# Designing a minibinder against a Shimazuella DUF2487 family protein

A helical tyrosine stood out at the binding site of the target, a DUF2487 family protein from Shimazuella. Every helix of the starting 65-residue minibinder leaned against it, while a nearby target helix offered a mix of hydrophobic and acidic side chains. All structures and effects on binding described here were computed, not measured.

Target sequence: MRLLEKKETNWSTIAPYLDTLLLPVYHYQMVQKELYLEEASLIEYITEELEKRLIGRMLLLPAYSMIGNDYKLLQCMVDNAKKELVHSGFHYTFLVILEGNWEENSLNTPFHLLTVKKEAEKEMELERLYEEVLQIWQSA

Starting binder: QESAGEKAIKKYLKNLMEKKPNPEFDELAEDIIKRVEELAKDYSPETVLREGFTLVTDAFRAVFS

Predicted complex (target, then binder):
């Protein structure tokens, strides 16, 4: 389910089955009115396709979309999300980020990181990340 | 001997059926459990896990879409 596409009558029926949040994270750039959206497009593709393949258990959140890529901003946004999501009743939260853009090895987070490799073919990368989600769910 | 994939699917579905009884979904869930037990005879734990969650997703679409 996607958060901004839920219907009132469907939510109360589906909500007991949802235990996982999917949170896209990306930045975008504008230079002389040219748009640089490669990261955004890739992360949106991955998260939309994961949600479609894992419908019923996963709630896709609106992205943490940023102008600029300062990792301190990501850390602050993650800290704030933790404060809110501790009351959410969801058992898993996946951050979906592009590998190498966010100093993700330094990120202090209780969330699972799904790191996307931009040099990989996107359908193959989707399959790898889908399997990673299943393995995380299996190990719980 | 139960594979890791089979175990994961059965644990997930049995917890759902206990937590939120739903006759229409639970009928499909029982069928999925039987299907993954059968798959586990011939397929790897990873394949059973993947195919099992595909069936779970299909059941959600059939009942709640």
């Amino acid at each position: 389910m996607r958060l901004l596409e839920k219907k009132e009558t469907n939510w109360s029926t589906i909500a007991p089955y949802l235990d996982t949040l999917l949170l896209p994270v990306y930045h975008y750039q504008m230079v002389q009115k040219e748009l640089y959206l490669e990261e955004a497009s890739l992360i949106e593709y991955i998260t939309e396709e994961l949600e479609k393949r894992l419908i019923g258990r996963m709630l896709l959140l609106p992205a943490y979309s940023m102008i600029g890529n300062d990792y301190k901003l990501l850390q602050c946004m993650v800290d704030n999300a933790k404060k809110e999501l501790v009351h959410s009743g969801f058992h898993y939260t996946f951050l979906v980020i592009l590998e190498g853009n966010w100093e993700e090895n330094s990120l202090n987070t209780p969330f699972h990181l799904l790191t996307v490799k931009k040099e990989a073919e996107k359908e193959m990368e989707l399959e790898r990340l889908y399997e990673e989600v299943l393995q995380i769910w299996q190990s719980a | 001997q139960e594979s890791a994939g089979e175990k994961a699917i059965k644990k997930y579905l049995k917890n759902l059926m206990e937590k939120k009884p739903n006759p229409e979904f639970d009928e499909l869930a029982e069928d999925i459990i039987k299907r993954v037990e059968e798959l586990a005879k011939d397929y790897s734990p990873e394949t059973v896990l993947r195919e099992g969650f595909t069936l779970v997703t299909d059941a959600f679409r059939a009942v709640f879409s």

That tyrosine was target Tyr17. Below, residues belong to the binder unless assigned to the target. Each mutant was compared with the working design, the best so far, and its swaps were kept only where stated.

1. The swaps p.Gly5Ala and p.Thr57Ser changed a helix 1 glycine that grazed target Gln138 and a helix 3 threonine hydrogen-bonded to the backbone of target Arg53. The mutant ranked better and became the working design. Ser57 preserved its bond, and Ala5 gained a backbone hydrogen bond to target Gln138. Alanine may also have steadied the helix, although neither swap was tested alone.

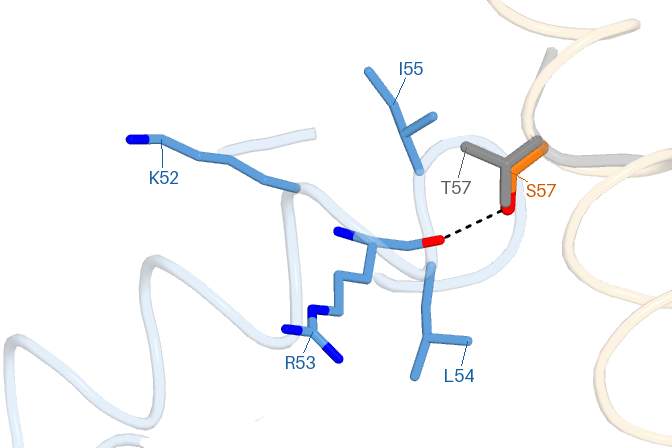
The p.Thr57Ser swap near target Arg53 and Ile55, with the old side chain gray, the new one orange and target residues blue. Here and below, any dashes link polar atoms that lie close in one sampled model; only those that persist from model to model count as bonds in the text.

2. Tyr12 in helix 1 lay against target Arg57, and Phe53 in helix 3 against target Leu134 and Trp137. With p.Tyr12Phe and p.Phe53Val, the design ranked worse. Phe12 still met the arginine, but Val53 reached only the leucine. The missing hydroxyl or valine's shorter reach could have been responsible.

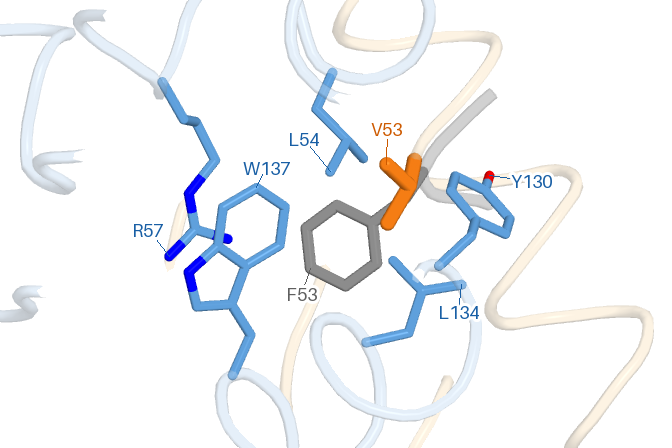
The p.Phe53Val swap beside target Leu134 and Trp137.

3. This mutant combined p.Ala5Leu, at the backbone bond to target Gln138, with p.Lys20Tyr, at a loop residue resting on target Pro16 and Tyr17. It ranked far worse. No reliable binding arrangement emerged, perhaps because one or both positions lacked room for a broader side chain.

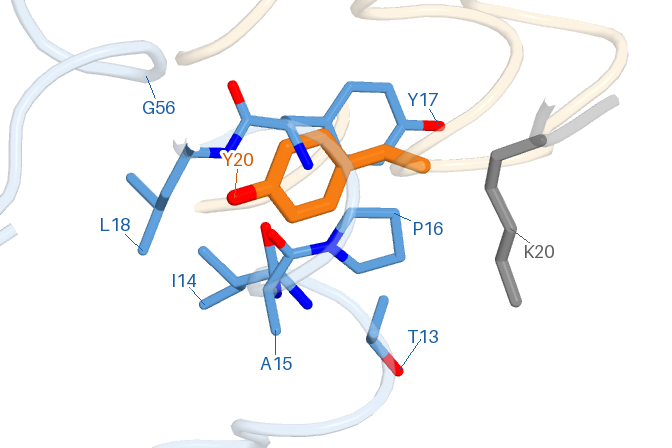
The p.Lys20Tyr swap, overlaid on the earlier pose, near target Pro16 and Tyr17.

4. The pair p.Phe25Glu and p.Ser57Phe altered helix 2's contact with target Tyr17 and the bond to the target Arg53 backbone. The ranking was far worse, and the binder could not be placed with confidence. Charge at a hydrophobic contact and a large ring replacing a hydroxyl were both plausible causes.

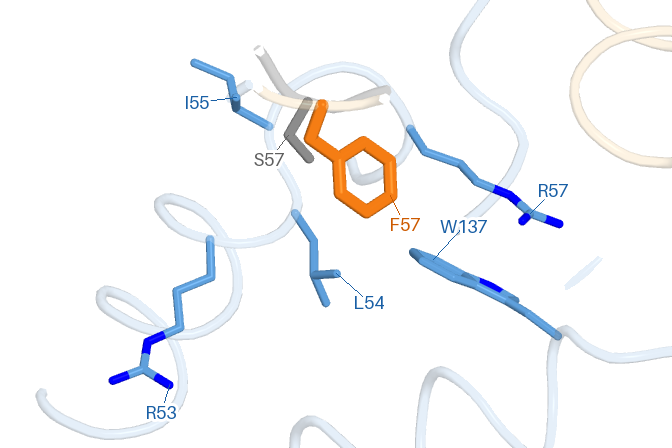
The p.Ser57Phe swap near target Arg53, Leu54 and Ile55.

5. In helix 3, p.Leu49Phe and p.Phe64Met replaced a leucine touching target Leu134 and Gln138 and a ring touching target Thr13 and Tyr17. This mutant ranked far worse, with no dependable model of the complex. Both swaps preserved hydrophobicity, suggesting that shape mattered too.

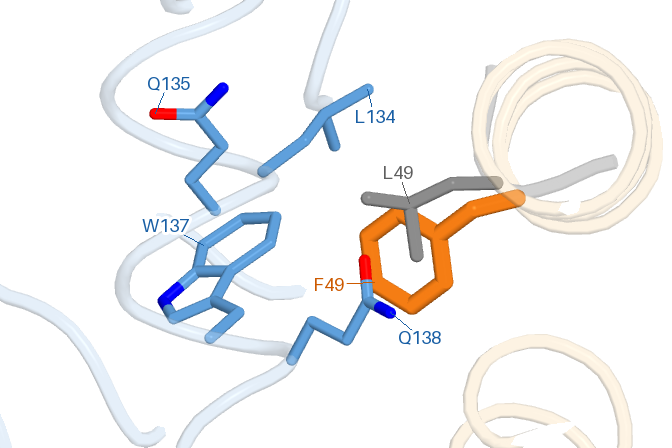
The p.Leu49Phe swap beside target Leu134 and Gln138.

6. Next, p.Tyr12Phe removed the hydroxyl from the ring on target Arg57, and p.Ser57Thr restored threonine beside the target Arg53 backbone. Together they ranked far worse, leaving the binder's placement uncertain. Each residue had kept its contact in an earlier design, so contacts did not explain so large a drop.

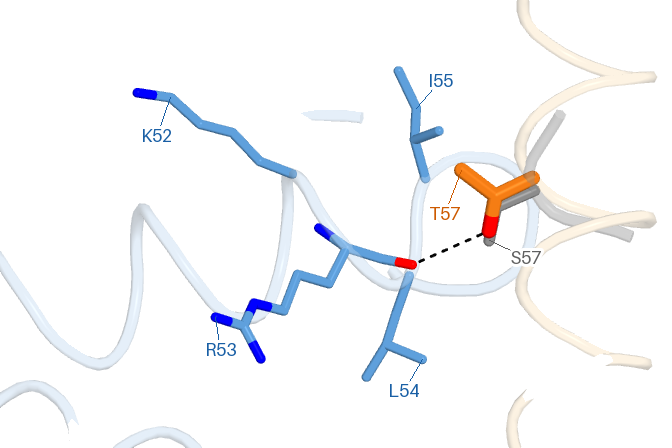
The p.Ser57Thr swap near target Lys52 and Arg53.

7. Phe60 in helix 3 covered target Tyr17, Ile55 and Gly56, while Phe64 met target Thr13 and Tyr17. The mutant carrying p.Phe60Ile and p.Phe64Ala ranked far worse. Ala64 only brushed target Asn10 and Ile14. Ser57 picked up target Ile55, but Ile60 and Arg61 lost it, and Arg61 also lost its bond to the target Lys52 backbone. The smaller side chains probably left this patch underfilled.

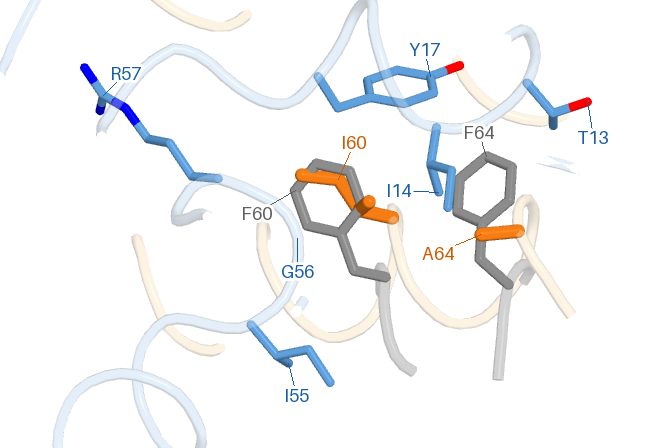
The p.Phe60Ile and p.Phe64Ala swaps around target Thr13, Tyr17 and Ile55.

8. With p.Tyr12Leu and p.Phe60Ile, branched side chains replaced the ring on target Arg57 and the ring on target Tyr17, Ile55 and Gly56. The result ranked far worse and gave no trustworthy pose. Flat aromatic faces may have suited this target loop better.

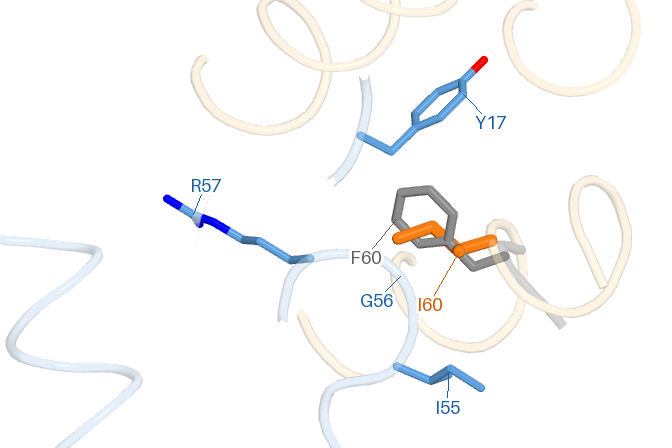
The p.Phe60Ile swap, overlaid on the earlier pose, near target Tyr17 and Gly56.

9. The swaps p.Arg50Lys and p.Phe53Gln lay in helix 3, where Arg50 touched target Tyr130 and paired with target Glu131, and Phe53 met target Leu134 and Trp137. The mutant ranked far better, and both were kept. Lys50 formed salt bridges with target Glu127 and Glu131, while Gln53 settled against target Leu54, Tyr130 and Leu134. Better charge pairing, a better fit or both apparently outweighed two side effects: Leu49 lost target Gln138, and Glu46 now sat near the like-charged target Glu131.

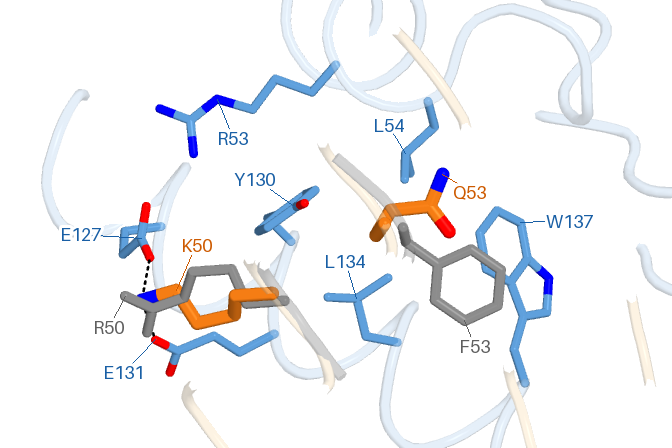
The p.Phe53Gln and p.Arg50Lys swaps near target Glu127, Tyr130, Glu131 and Leu134.

10. Ala5, bonded to target Gln138, and Lys20, lying on target Pro16 and Tyr17, were changed by p.Ala5Met and p.Lys20Arg. A far worse ranking followed. Met5 scarcely reached the glutamine, Ala4 lost its packing there, and Arg20 retained only the proline. As in mutant 3, larger residues seemed to fit poorly at one or both sites.

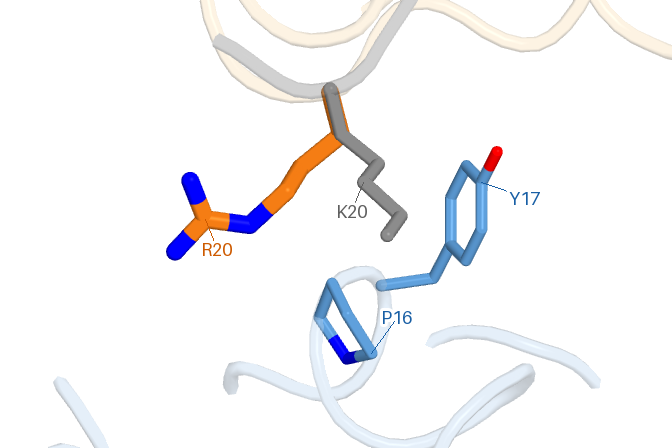
The p.Lys20Arg swap beside target Pro16 and Tyr17.

11. This mutant joined p.Tyr12Phe, facing target Arg57, with p.Phe64Met, facing target Thr13 and Tyr17. It ranked far worse. Phe12 held its contact, whereas Met64 shifted onto target Ile14 and Ile55. Leaving target Tyr17 may have hurt, but so may losing the Tyr12 hydroxyl.

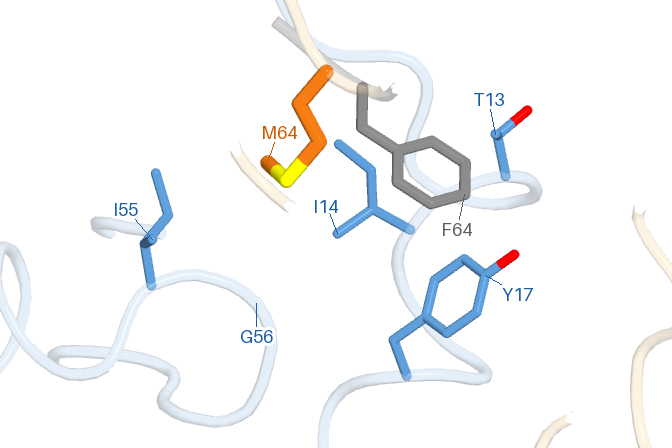
The p.Phe64Met swap among target Thr13, Ile14, Tyr17 and Ile55.

12. The pair p.Asn22Trp and p.Ser57Asp replaced a loop residue that skimmed target Tyr17 and the serine bonded to the target Arg53 backbone. The design ranked far worse, without a convincing docked structure. Aspartate normally cannot donate a side-chain hydrogen bond to a backbone carbonyl, and tryptophan might have crowded the loop.

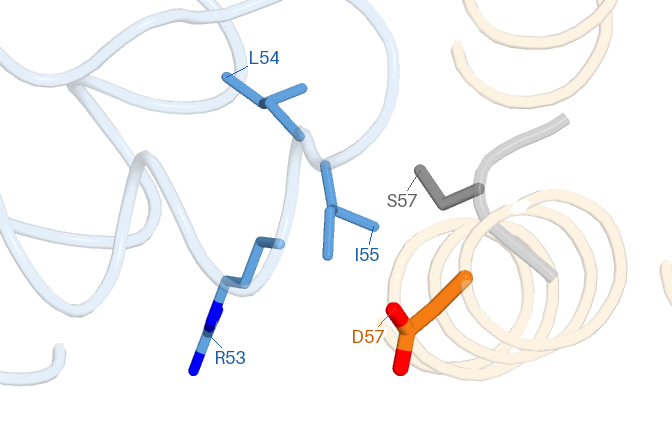
The p.Ser57Asp swap near target Arg53, Leu54 and Ile55.

13. Leu16 in helix 1 and Phe25 in helix 2 both pressed on target Tyr17. Turning them into amides, through p.Leu16Asn and p.Phe25Gln, gave a mutant that ranked far worse. Its position on the target was unresolved, consistent with that tyrosine favoring nonpolar neighbors.

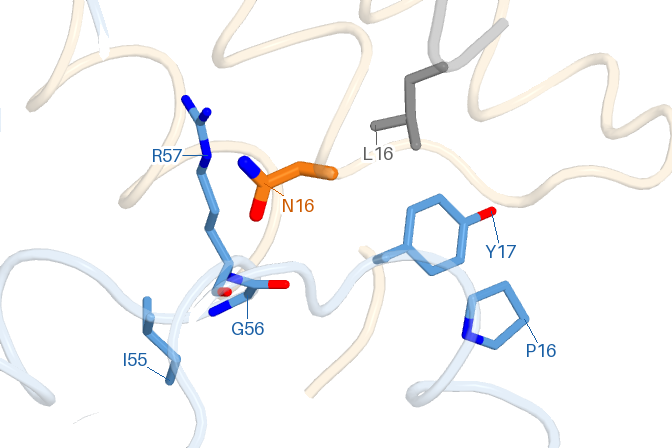
The p.Leu16Asn swap, overlaid on the earlier pose, near target Pro16 and Tyr17.

14. The swaps p.Asn15Arg and p.Glu46Arg changed a helix 1 residue with no lasting target contact and the helix 3 glutamate near target Glu131. This mutant ranked better and became the working design. Arg46 made a salt bridge with target Glu131, and Arg15 made one with target Asp19, despite lying near the positive target Arg57. Improved charge matching at either site probably helped.

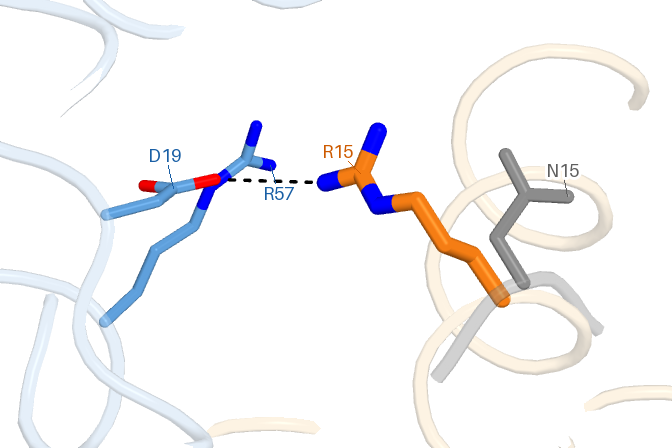
The p.Asn15Arg swap near target Asp19 and Arg57.

15. Ala4 in helix 1 rested on target Gln138, while Val56 in helix 3 had no consistent target partner. After p.Ala4Ser and p.Val56Ile, the ranking was about the same, and the working design stood. Ser4 made only glancing contact and Ile56 found no steady partner, suggesting that these positions tolerated modest changes.

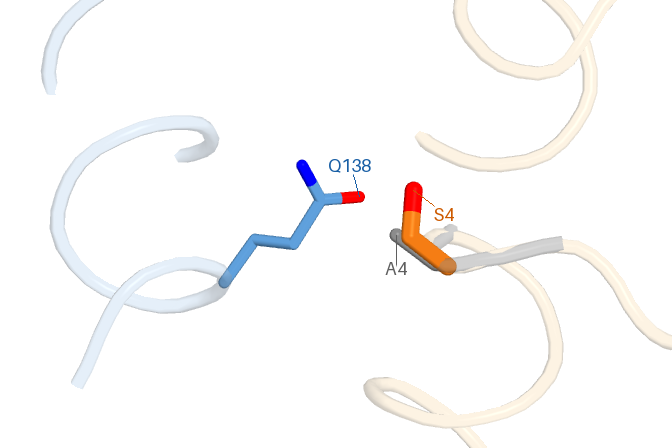
The p.Ala4Ser swap beside target Gln138.

16. With p.Tyr12Leu and p.Ser57Ala, the ring on target Arg57 and the hydroxyl bonded to target Arg53 were replaced. The mutant ranked far worse. Leu12 still touched its arginine, but Ala57 lost the hydrogen bond, and Ala4 and Ala5 lost their contacts with target Gln138. Lys20 traded packing on target Tyr17 for backbone hydrogen bonds with target Ser12 and Tyr17, and Gln53 bonded to the target Arg53 backbone. These new bonds apparently did not compensate.

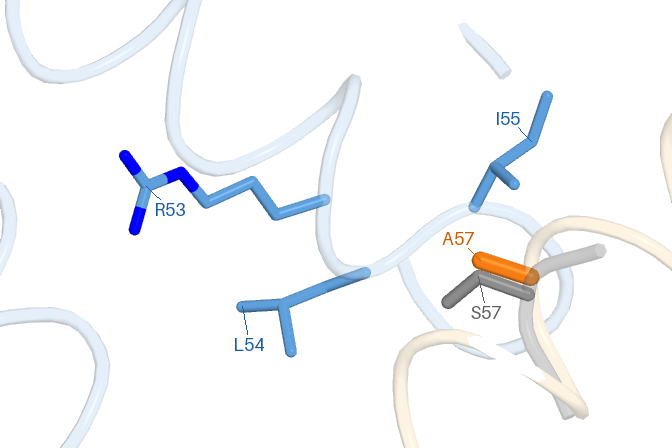
The p.Ser57Ala swap near target Arg53 and Ile55.

The best design overall was mutant 14, which ranked far better than the start and had a confidently predicted interface. It carried p.Gly5Ala, p.Asn15Arg, p.Glu46Arg, p.Arg50Lys, p.Phe53Gln and p.Thr57Ser.

Final binder: QESAAEKAIKKYLKRLMEKKPNPEFDELAEDIIKRVEELAKDYSPRTVLKEGQTLVSDAFRAVFS

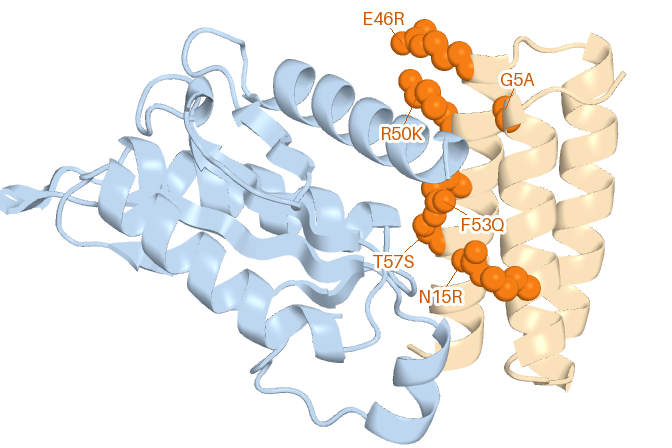
The final complex, with the target pale blue, the binder pale orange and side chains that differ from the start as orange spheres.

Because swaps came in pairs, preferences at single positions remained inferences. Around target Tyr17, the predictions favored nonpolar packing from Leu16, Phe25, Phe60 and Phe64, flanked by Lys20. Along target Lys52 to Arg57, they favored tyrosine at binder position 12 and a small hydroxyl at 57, with the unvaried Arg61 also bonding to the backbone. Along target Glu127 to Gln138, they favored positive charges at binder positions 46 and 50, leucine at 49, glutamine at 53 and alanine at 5. Arg15 supplied a further positive charge opposite target Asp19. Changes expected to hurt included bulk at binder positions 5, 20 or 57, polar residues at 16 and 25, and loss of the aromatic rings at 12, 60 or 64.